The target is an archaeal glutaredoxin, or possibly one domain of it: MSRRVNILLQKDKVDFVLFATSTCPFCHKAKNLLSQSKLSWKSHDVRKNQKLQMEVIQMTGQRTVPAVFDTRGETPQFIGGFDDLHEFLRIEFGGEKKRGFLARFFGF

The starting binder is a nanobody: EVQLVESGGGVVQPGGSLRLSCVASRISVSTNTMAWYRQTPGNQRDWLATILKSGNQLYADSVKGRFTVSRDNAKNTVYLQMNSLRPEDTALYYCRDEKDGYWGQGTLVTVSS

The two are predicted to dock like this:
């Protein structure tokens, strides 16, 4: 079913796994946001792998890149695209002081 | 002002099920990230589940597979379906608007034989 995706979600011991393309601006924004948040990540390019791309879409329902997964827990969880990741990390680092700090750091 | 009103709490035996509701006003659950938390006396509120603006659902490991968060946009309501309840799920349950940090007043769930 989603065997390729599940293998890649568990392959590396990182905080987040992304399915992306090299030319995608929001994919670059997602990677930058994770790095500035001191969160590790691994990206897998789907442009040259149609079977992988279709598995990501089937598993998540999201047809666009980046497709971002939180892999810190016992089982991976699908976050969404860049906007979802941004909102998720804002909530995780919550509070007025933390939000102000992140906005200054990331330019948001 | 924004109001979040939880309901559906009660007393249930271990292994039982409850569905909690959170009716929102002055915000739209379809365009806000909404979450469920719980609190036992003397402890911080523990995050349980989130439904993102996109509709994607996230769960704490402790409830994954047992709890399901969902929403009904027409009723402006968020739900928490709780199955296979355990005594350690006994708590005051809160919904939260994660955009602006508003909390409901909570609904009590007691799991006891």
């Amino acid at each position: 079913m989603s065997r390729r995706v599940n293998i890649l979600l568990q392959k590396d011991k990182v905080d987040f796994v992304l399915f992306a393309t090299s030319t995608c601006p929001f994919c670059h924004k997602a990677k930058n946001l994770l790095s500035q948040s001191k969160l590790s990540w691994k990206s897998h390019d789907v442009r040259k792998n149609q079977k992988l791309q279709m598995e990501v879409i089937q598993m998540t329902g999201q047809r666009t890149v980046p497709a971002v997964f939180d892999t810190r827990g016992e089982t991976p969880q699908f976050i969404g695209g860049f906007d979802d990741l941004h909102e998720f990390l804002r909530i995780e680092f919550g509070g007025e002081k933390k939000r102000g700090f992140l906005a200054r750091f990331f330019g948001f | 002002e924004v109001q979040l009103v939880e309901s559906g709490g009660g007393v249930v035996q271990p292994g039982g099920s409850l569905r909690l509701s959170c009716v929102a006003s002055r915000i739209s659950v379809s365009t806000n990230t909404m979450a469920w938390y719980r609190q036992t006396p003397g402890n911080q509120r523990d995050w349980l589940a989130t439904i993102l603006k996109s509709g994607n659902q996230l769960y704490a490991d402790s409830v994954k597979g047992r709890f399901t968060v969902s929403r009904d946009n027409a009723k402006n309501t968020v739900y928490l379906q709780m199955n296979s309840l355990r005594p350690e799920d006994t708590a005051l349950y809160y919904c939260r608007d994660e955009k602006d940090g508003y909390w409901g007043q909570g609904t009590l769930v007691t799991v006891s034989s």

All structures and binding changes here are computed, reflecting how a model rates each variant's interface rather than any measurement. Numbering is sequential along each chain.

The site spans a target loop (Gly73 to Thr75), a strand (Gln77 to Gly80) and a helical face (Asp84, Glu87, Phe88, Arg90 and Ile91). The nanobody's CDR2 lies against the strand and helix, its CDR1 and CDR3 reach target Ile91, and its framework meets the loop. Mutations are always in the binder, and each candidate is compared with its parent, the best design so far.

## Candidate 1

What happens with Ser54Asn and Leu58Gln in CDR2, plus Glu98Gln in CDR3?

Result: Predicted affinity is far lower, and the model cannot place the binder reliably. In the parent, Ser54 hydrogen-bonds to target Asp84, Glu98 rests on target Ile91, and Leu58 nestles against target Gln77, Ile79 and Phe88. A polar glutamine plausibly suits that largely greasy patch poorly, though any of the mutations could contribute.

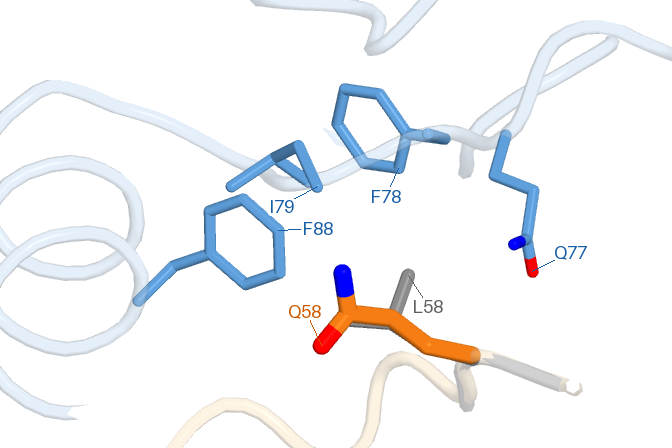
Leu58Gln laid onto the parent's pose near Gln77, Ile79 and Phe88, with the old side chain gray, the new one orange and target residues blue. Only one of the repeated predictions is pictured each time, with dashes for its possible hydrogen bonds; the description keeps to bonds found in a majority of the models.

## Candidate 2

How does Leu52Ala in CDR2 fare alongside Glu98Gln?

Result: This candidate comes out far behind in the prediction, with no dependable pose. Leu52 only grazes target Ile79 and Asp84, so its contacts explain little, although its bulk may support the loop. Glu98Gln removes a charge beside target Ile91 and has now featured in two losses, but never alone.

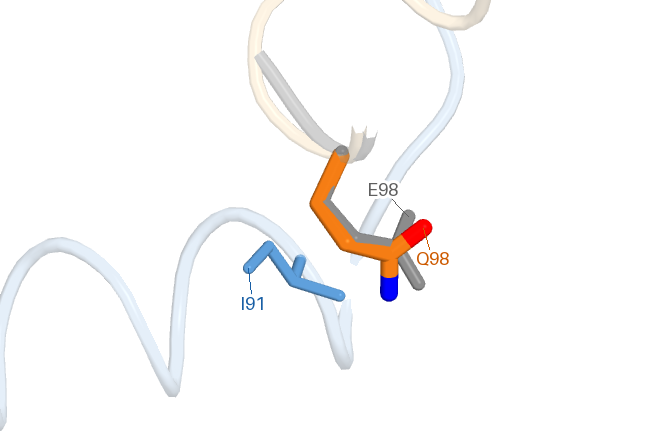
Glu98Gln laid onto the parent's pose beside target Ile91.

## Candidate 3

What do Leu52Ile and Leu58Met, both in CDR2, do to the interface?

Result: They are predicted to diminish binding sharply, leaving the docking uncertain. Both side chains stay hydrophobic, so greasiness alone seems insufficient. Isoleucine branches closer to the backbone, while methionine offers target Ile79 and Phe88 a longer, more flexible chain. Either change of shape might spoil the fit.

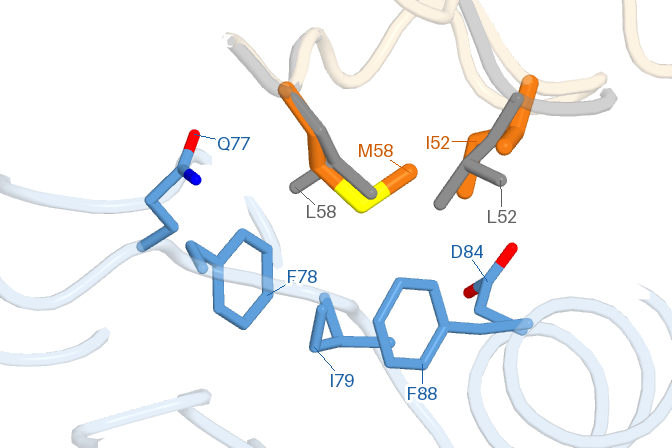
Leu52Ile and Leu58Met laid onto the parent's pose near target Ile79, Asp84 and Phe88.

## Candidate 4

What follows from Asn56Tyr and Leu58Gln in CDR2, with Glu98Tyr in CDR3?

Result: The candidate is a much poorer predicted binder, without a trustworthy pose. The parent's Asn56 leans on target Phe78 and hydrogen-bonds to the backbone of target Ile79, a bond that a long aromatic side chain would struggle to reproduce. Position 58 also turns polar and a ring arrives near target Ile91, so the cause is unresolved.

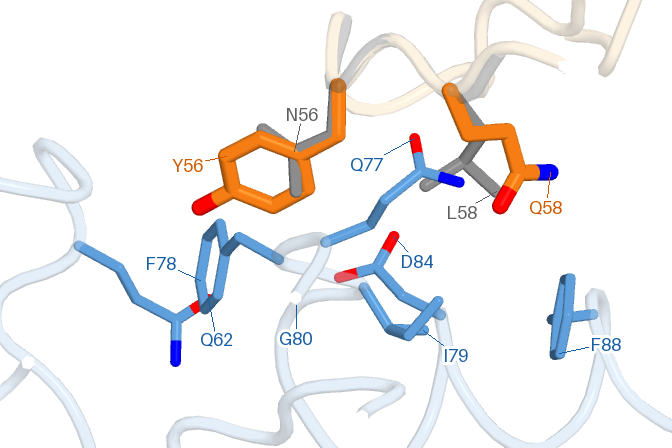
Asn56Tyr and Leu58Gln laid onto the parent's pose near target Phe78, Ile79 and Phe88.

## Candidate 5

Where do Leu52Glu and Leu58Tyr take the design?

Result: Predicted affinity is much lower, and no convincing complex emerges. Glu52 would bring a negative charge near target Asp84, which could repel it. Tyr58 may be too large for the space leucine fills against target Gln77, Ile79 and Phe88.

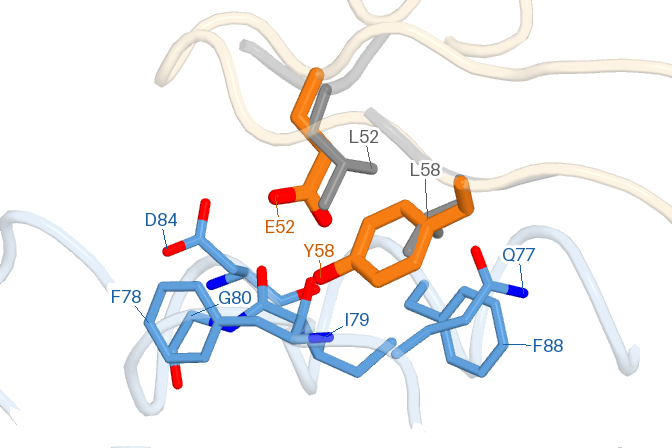
Leu52Glu and Leu58Tyr laid onto the parent's pose near target Ile79, Asp84 and Phe88.

## Candidate 6

What is the effect of Tyr59Met in CDR2 with Lys99Asp in CDR3?

Result: The pair comes out ahead in the prediction and is carried forward. Lys99 only brushed target Arg90, a fellow positive charge, whereas Asp99 forms a salt bridge with it. Position 59 keeps its hydrogen bond to target Gln77, which uses the binder's backbone, and binder Thr33 gains packing against target Glu87. The new charge pair is the likeliest explanation, though it is not tested alone.

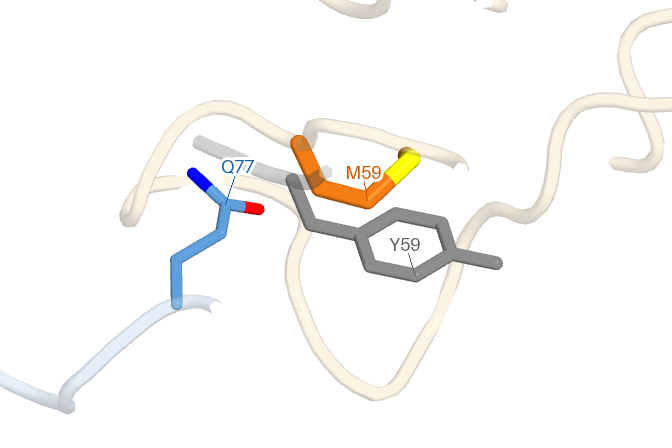
Tyr59Met beside target Gln77.

## Candidate 7

How do Leu58Val, Met59Tyr and Asp99Arg perform together?

Result: They make a far poorer predicted binder, whose placement is unreliable. Arg99 replaces the salt-bridging aspartate with a positive charge near target Arg90, a plausible source of harm. Tyr59 already made the backbone bond to target Gln77 in the starting design. Valine trims the side chain facing target Ile79 and Phe88, but its effect cannot be separated here.

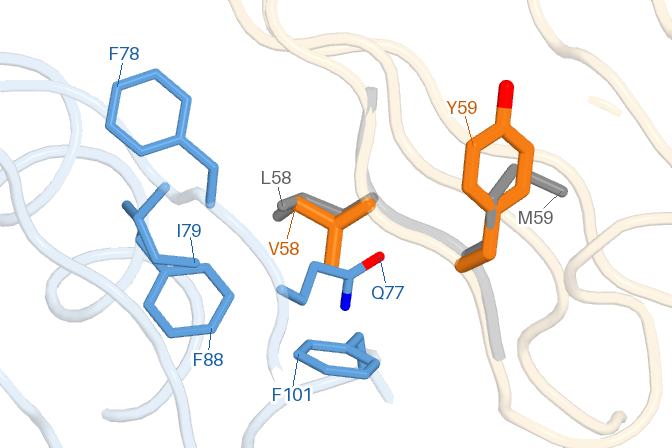
Leu58Val and Met59Tyr laid onto the parent's pose near target Gln77, Ile79 and Phe88.

## Candidate 8

What comes of Thr33Ser in CDR1, Leu58Val in CDR2 and Gly101Gln in CDR3?

Result: Predicted affinity is higher, and this becomes the parent. Ser33 keeps threonine's hydrogen bond and packing with target Glu87 but loses touch with target Ile91. Val58 retains leucine's partners, and Gln101 makes no lasting contact.

The pose shifts, and binder Asp61 no longer presses close to the like-charged target Glu74. Relief of that repulsion may help, although no single mutation can be credited. Valine is evidently acceptable at 58, which strengthens the suspicion of Arg99 in candidate 7.

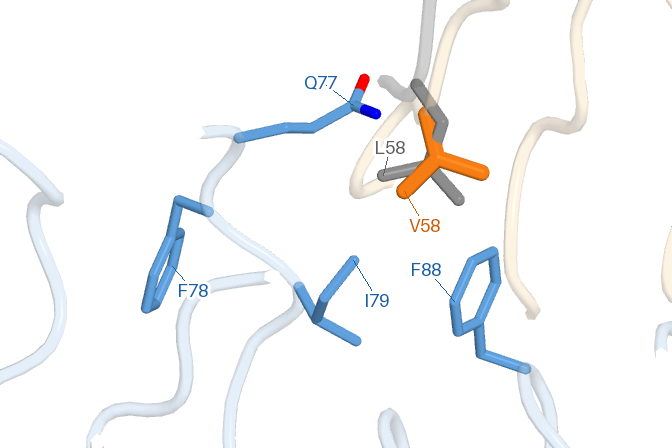
Leu58Val among target Gln77, Phe78, Ile79 and Phe88.

## Candidate 9

How does the design respond to Asn56Val and Glu98Tyr?

Result: It falls far behind in the prediction and has no credible pose. Valine's side chain cannot make the hydrogen bond that Asn56 forms with the backbone of target Ile79. Tyrosine also replaces the glutamate lying against target Ile91, so either change could be responsible.

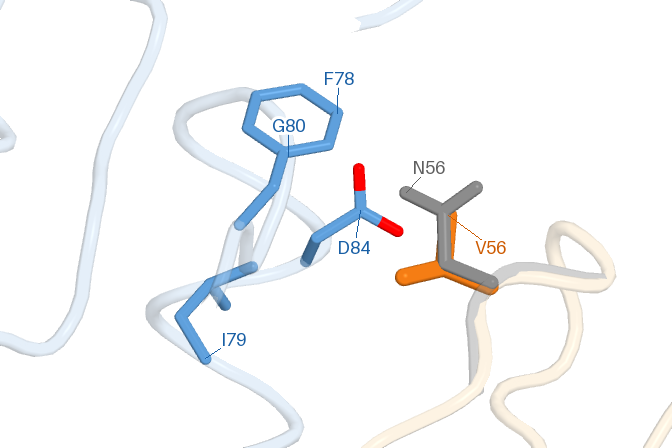
Asn56Val laid onto the parent's pose near target Phe78, Ile79 and Gly80.

## Candidate 10

What about Thr50Val in CDR2 together with Arg96Lys in CDR3?

Result: These mutations are predicted to boost binding, and both join the parent. Thr50 skimmed target Ile91, while Val50 lightly touches target Phe88 as well. Swapping a hydroxyl for a methyl may suit these nonpolar neighbours. Neither arginine nor lysine at 96 holds a steady target contact. Elsewhere, the backbone of binder Glu98 gains a hydrogen bond to target Arg90, and binder Lys64 stops packing against target Gln77, so the benefit may be partly indirect.

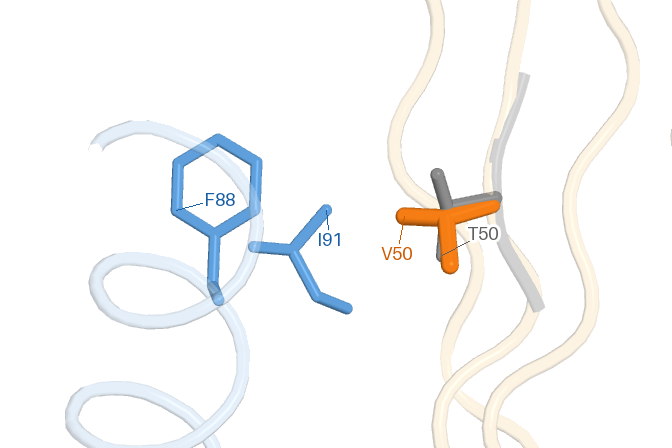
Thr50Val beside target Phe88 and Ile91.

## Candidate 11

What do Asn56Tyr and Val58Leu bring?

Result: Predicted affinity is far lower, with the binding arrangement left in doubt. Leucine at 58 packed against target Ile79 and Phe88 in earlier parents, although it may fit the shifted pose less well. Tyr56 is the stronger suspect, since it gives up the amide that bonds to the target's Ile79 backbone.

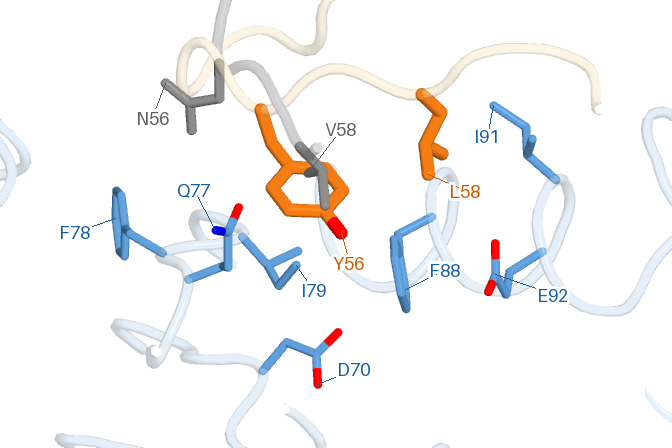
Asn56Tyr and Val58Leu near target Gln77, Phe78, Ile79 and Phe88.

## Candidate 12

How do Ser33Tyr in CDR1 and Ser54Thr in CDR2 play out?

Result: The pair is predicted to diminish binding greatly, and the model settles on no firm pose. The parent's serines hydrogen-bond to the target's acidic helix, Ser33 to Glu87 and Ser54 to Asp84. Both replacements keep a hydroxyl, but tyrosine carries it much farther out and threonine adds a methyl beside it. Crowding at either position could be the cause.

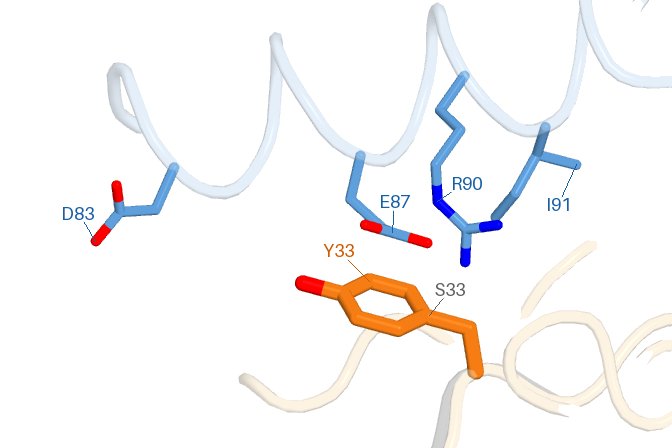
Ser33Tyr near target Glu87, Arg90 and Ile91.

## Candidate 13

What changes with the neighbouring CDR2 mutations Asn56Met and Gln57Tyr?

Result: This is a much poorer predicted binder. It still docks, in a shifted pose, with Met56 lying against target Phe78 and the hydrogen bond to the target's Ile79 backbone gone. Tyr57, like glutamine before it, only skims target Gln77 and Phe78. Binder Val50 gains packing on target Phe88, but the added nonpolar contact apparently cannot make up for the lost bond.

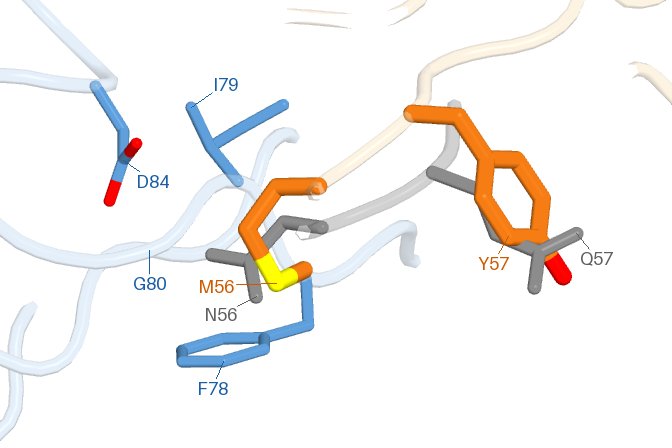
Asn56Met and Gln57Tyr near target Phe78, Ile79 and Gly80.

## Candidate 14

How does Leu52His in CDR2 combine with Gln101Asn in CDR3?

Result: The candidate comes out far behind in the prediction and lacks a reliable pose. In this parent, Leu52 sits against target Asp84 and Glu87, and a flat, polar histidine ring may not match its fit. Gln101 is only in glancing contact with target Arg90, making position 52 the likelier cause.

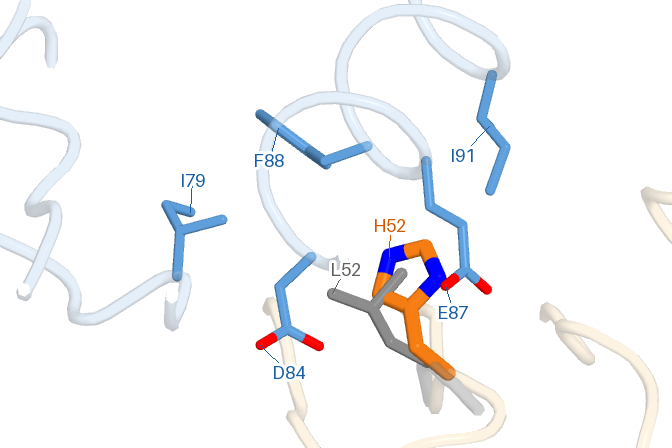
Leu52His laid onto the parent's pose near target Asp84, Glu87 and Phe88.

## Candidate 15

What is the outcome of Lys53Arg and Met59Tyr, both in CDR2?

Result: Predicted affinity is essentially unchanged, so the parent stays. Arg53 keeps lysine's packing and backbone hydrogen bond with target Glu87 and adds a salt bridge to it. It also remains near the like-charged target Arg90, which may limit any benefit. Tyr59 preserves the backbone bond to target Gln77, suggesting that either methionine or tyrosine serves there.

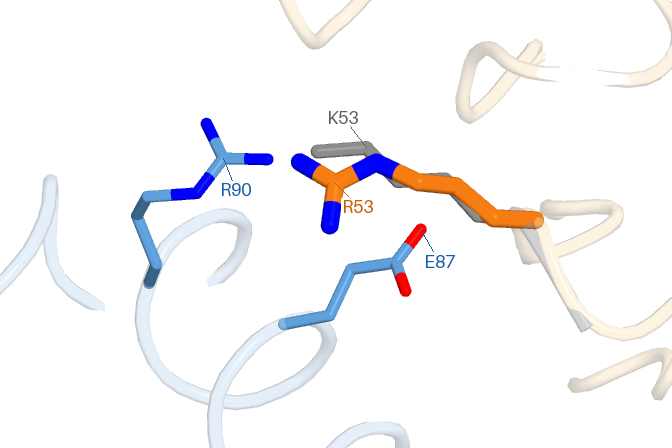
Lys53Arg beside target Glu87 and Arg90.

## Candidate 16

What happens when Leu52Tyr accompanies Asp99Pro?

Result: Predicted affinity is much lower, and the binder finds no convincing placement. Tyrosine may crowd the spot where Leu52 meets target Asp84 and Glu87. Proline cannot form the salt bridge to target Arg90 and may also distort CDR3.

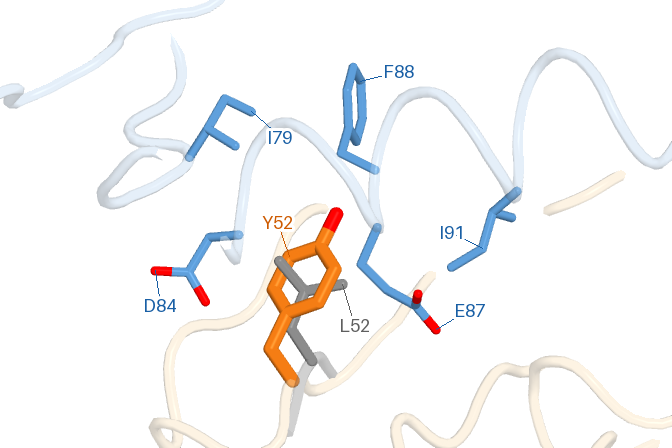
Leu52Tyr near target Asp84, Glu87 and Phe88.

## What the target favors

The best design is candidate 10, a far better predicted binder than the start, with a confidently modelled interface. It carries Thr33Ser, Thr50Val, Leu58Val, Tyr59Met, Arg96Lys, Lys99Asp and Gly101Gln.

Its sequence is: EVQLVESGGGVVQPGGSLRLSCVASRISVSTNSMAWYRQTPGNQRDWLAVILKSGNQVMADSVKGRFTVSRDNAKNTVYLQMNSLRPEDTALYYCKDEDDQYWGQGTLVTVSS

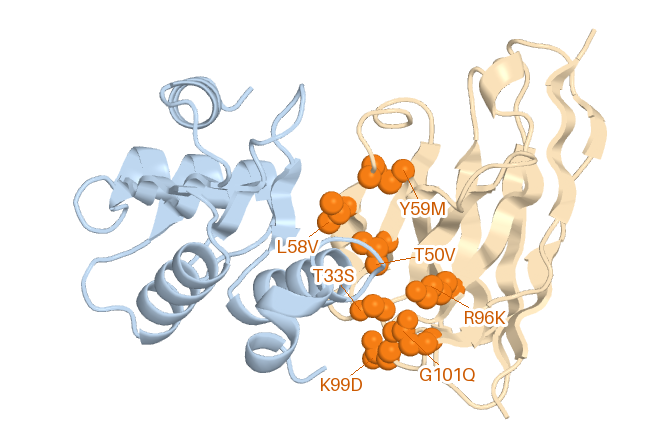
The final complex, with the target pale blue, the binder pale orange and side chains that differ from the start shown as orange spheres.

Along the target's strand and loop, the predictions favor hydrogen bonds: from binder Asn56 to the Ile79 backbone, from the backbone of binder position 59 to Gln77, and from binder Lys64 to Thr75. The target's Ile79 and Phe88 patch suits a compact aliphatic residue at binder position 58, with binder Trp47 and Val50 also meeting Phe88.

On the helix, they favor small hydroxyl side chains at binder positions 33 and 54, facing target Glu87 and Asp84, with leucine at 52 and lysine or arginine at 53. Binder Glu98 lies against target Ile91, and Asp99 pairs with target Arg90.

Because the mutations come in groups, the cautions are inferences. The predictions argue against replacing binder Leu52, Asn56 or Glu98, adding bulk at 33 or 54, putting a polar or larger residue at 58, and giving up the negative charge at 99.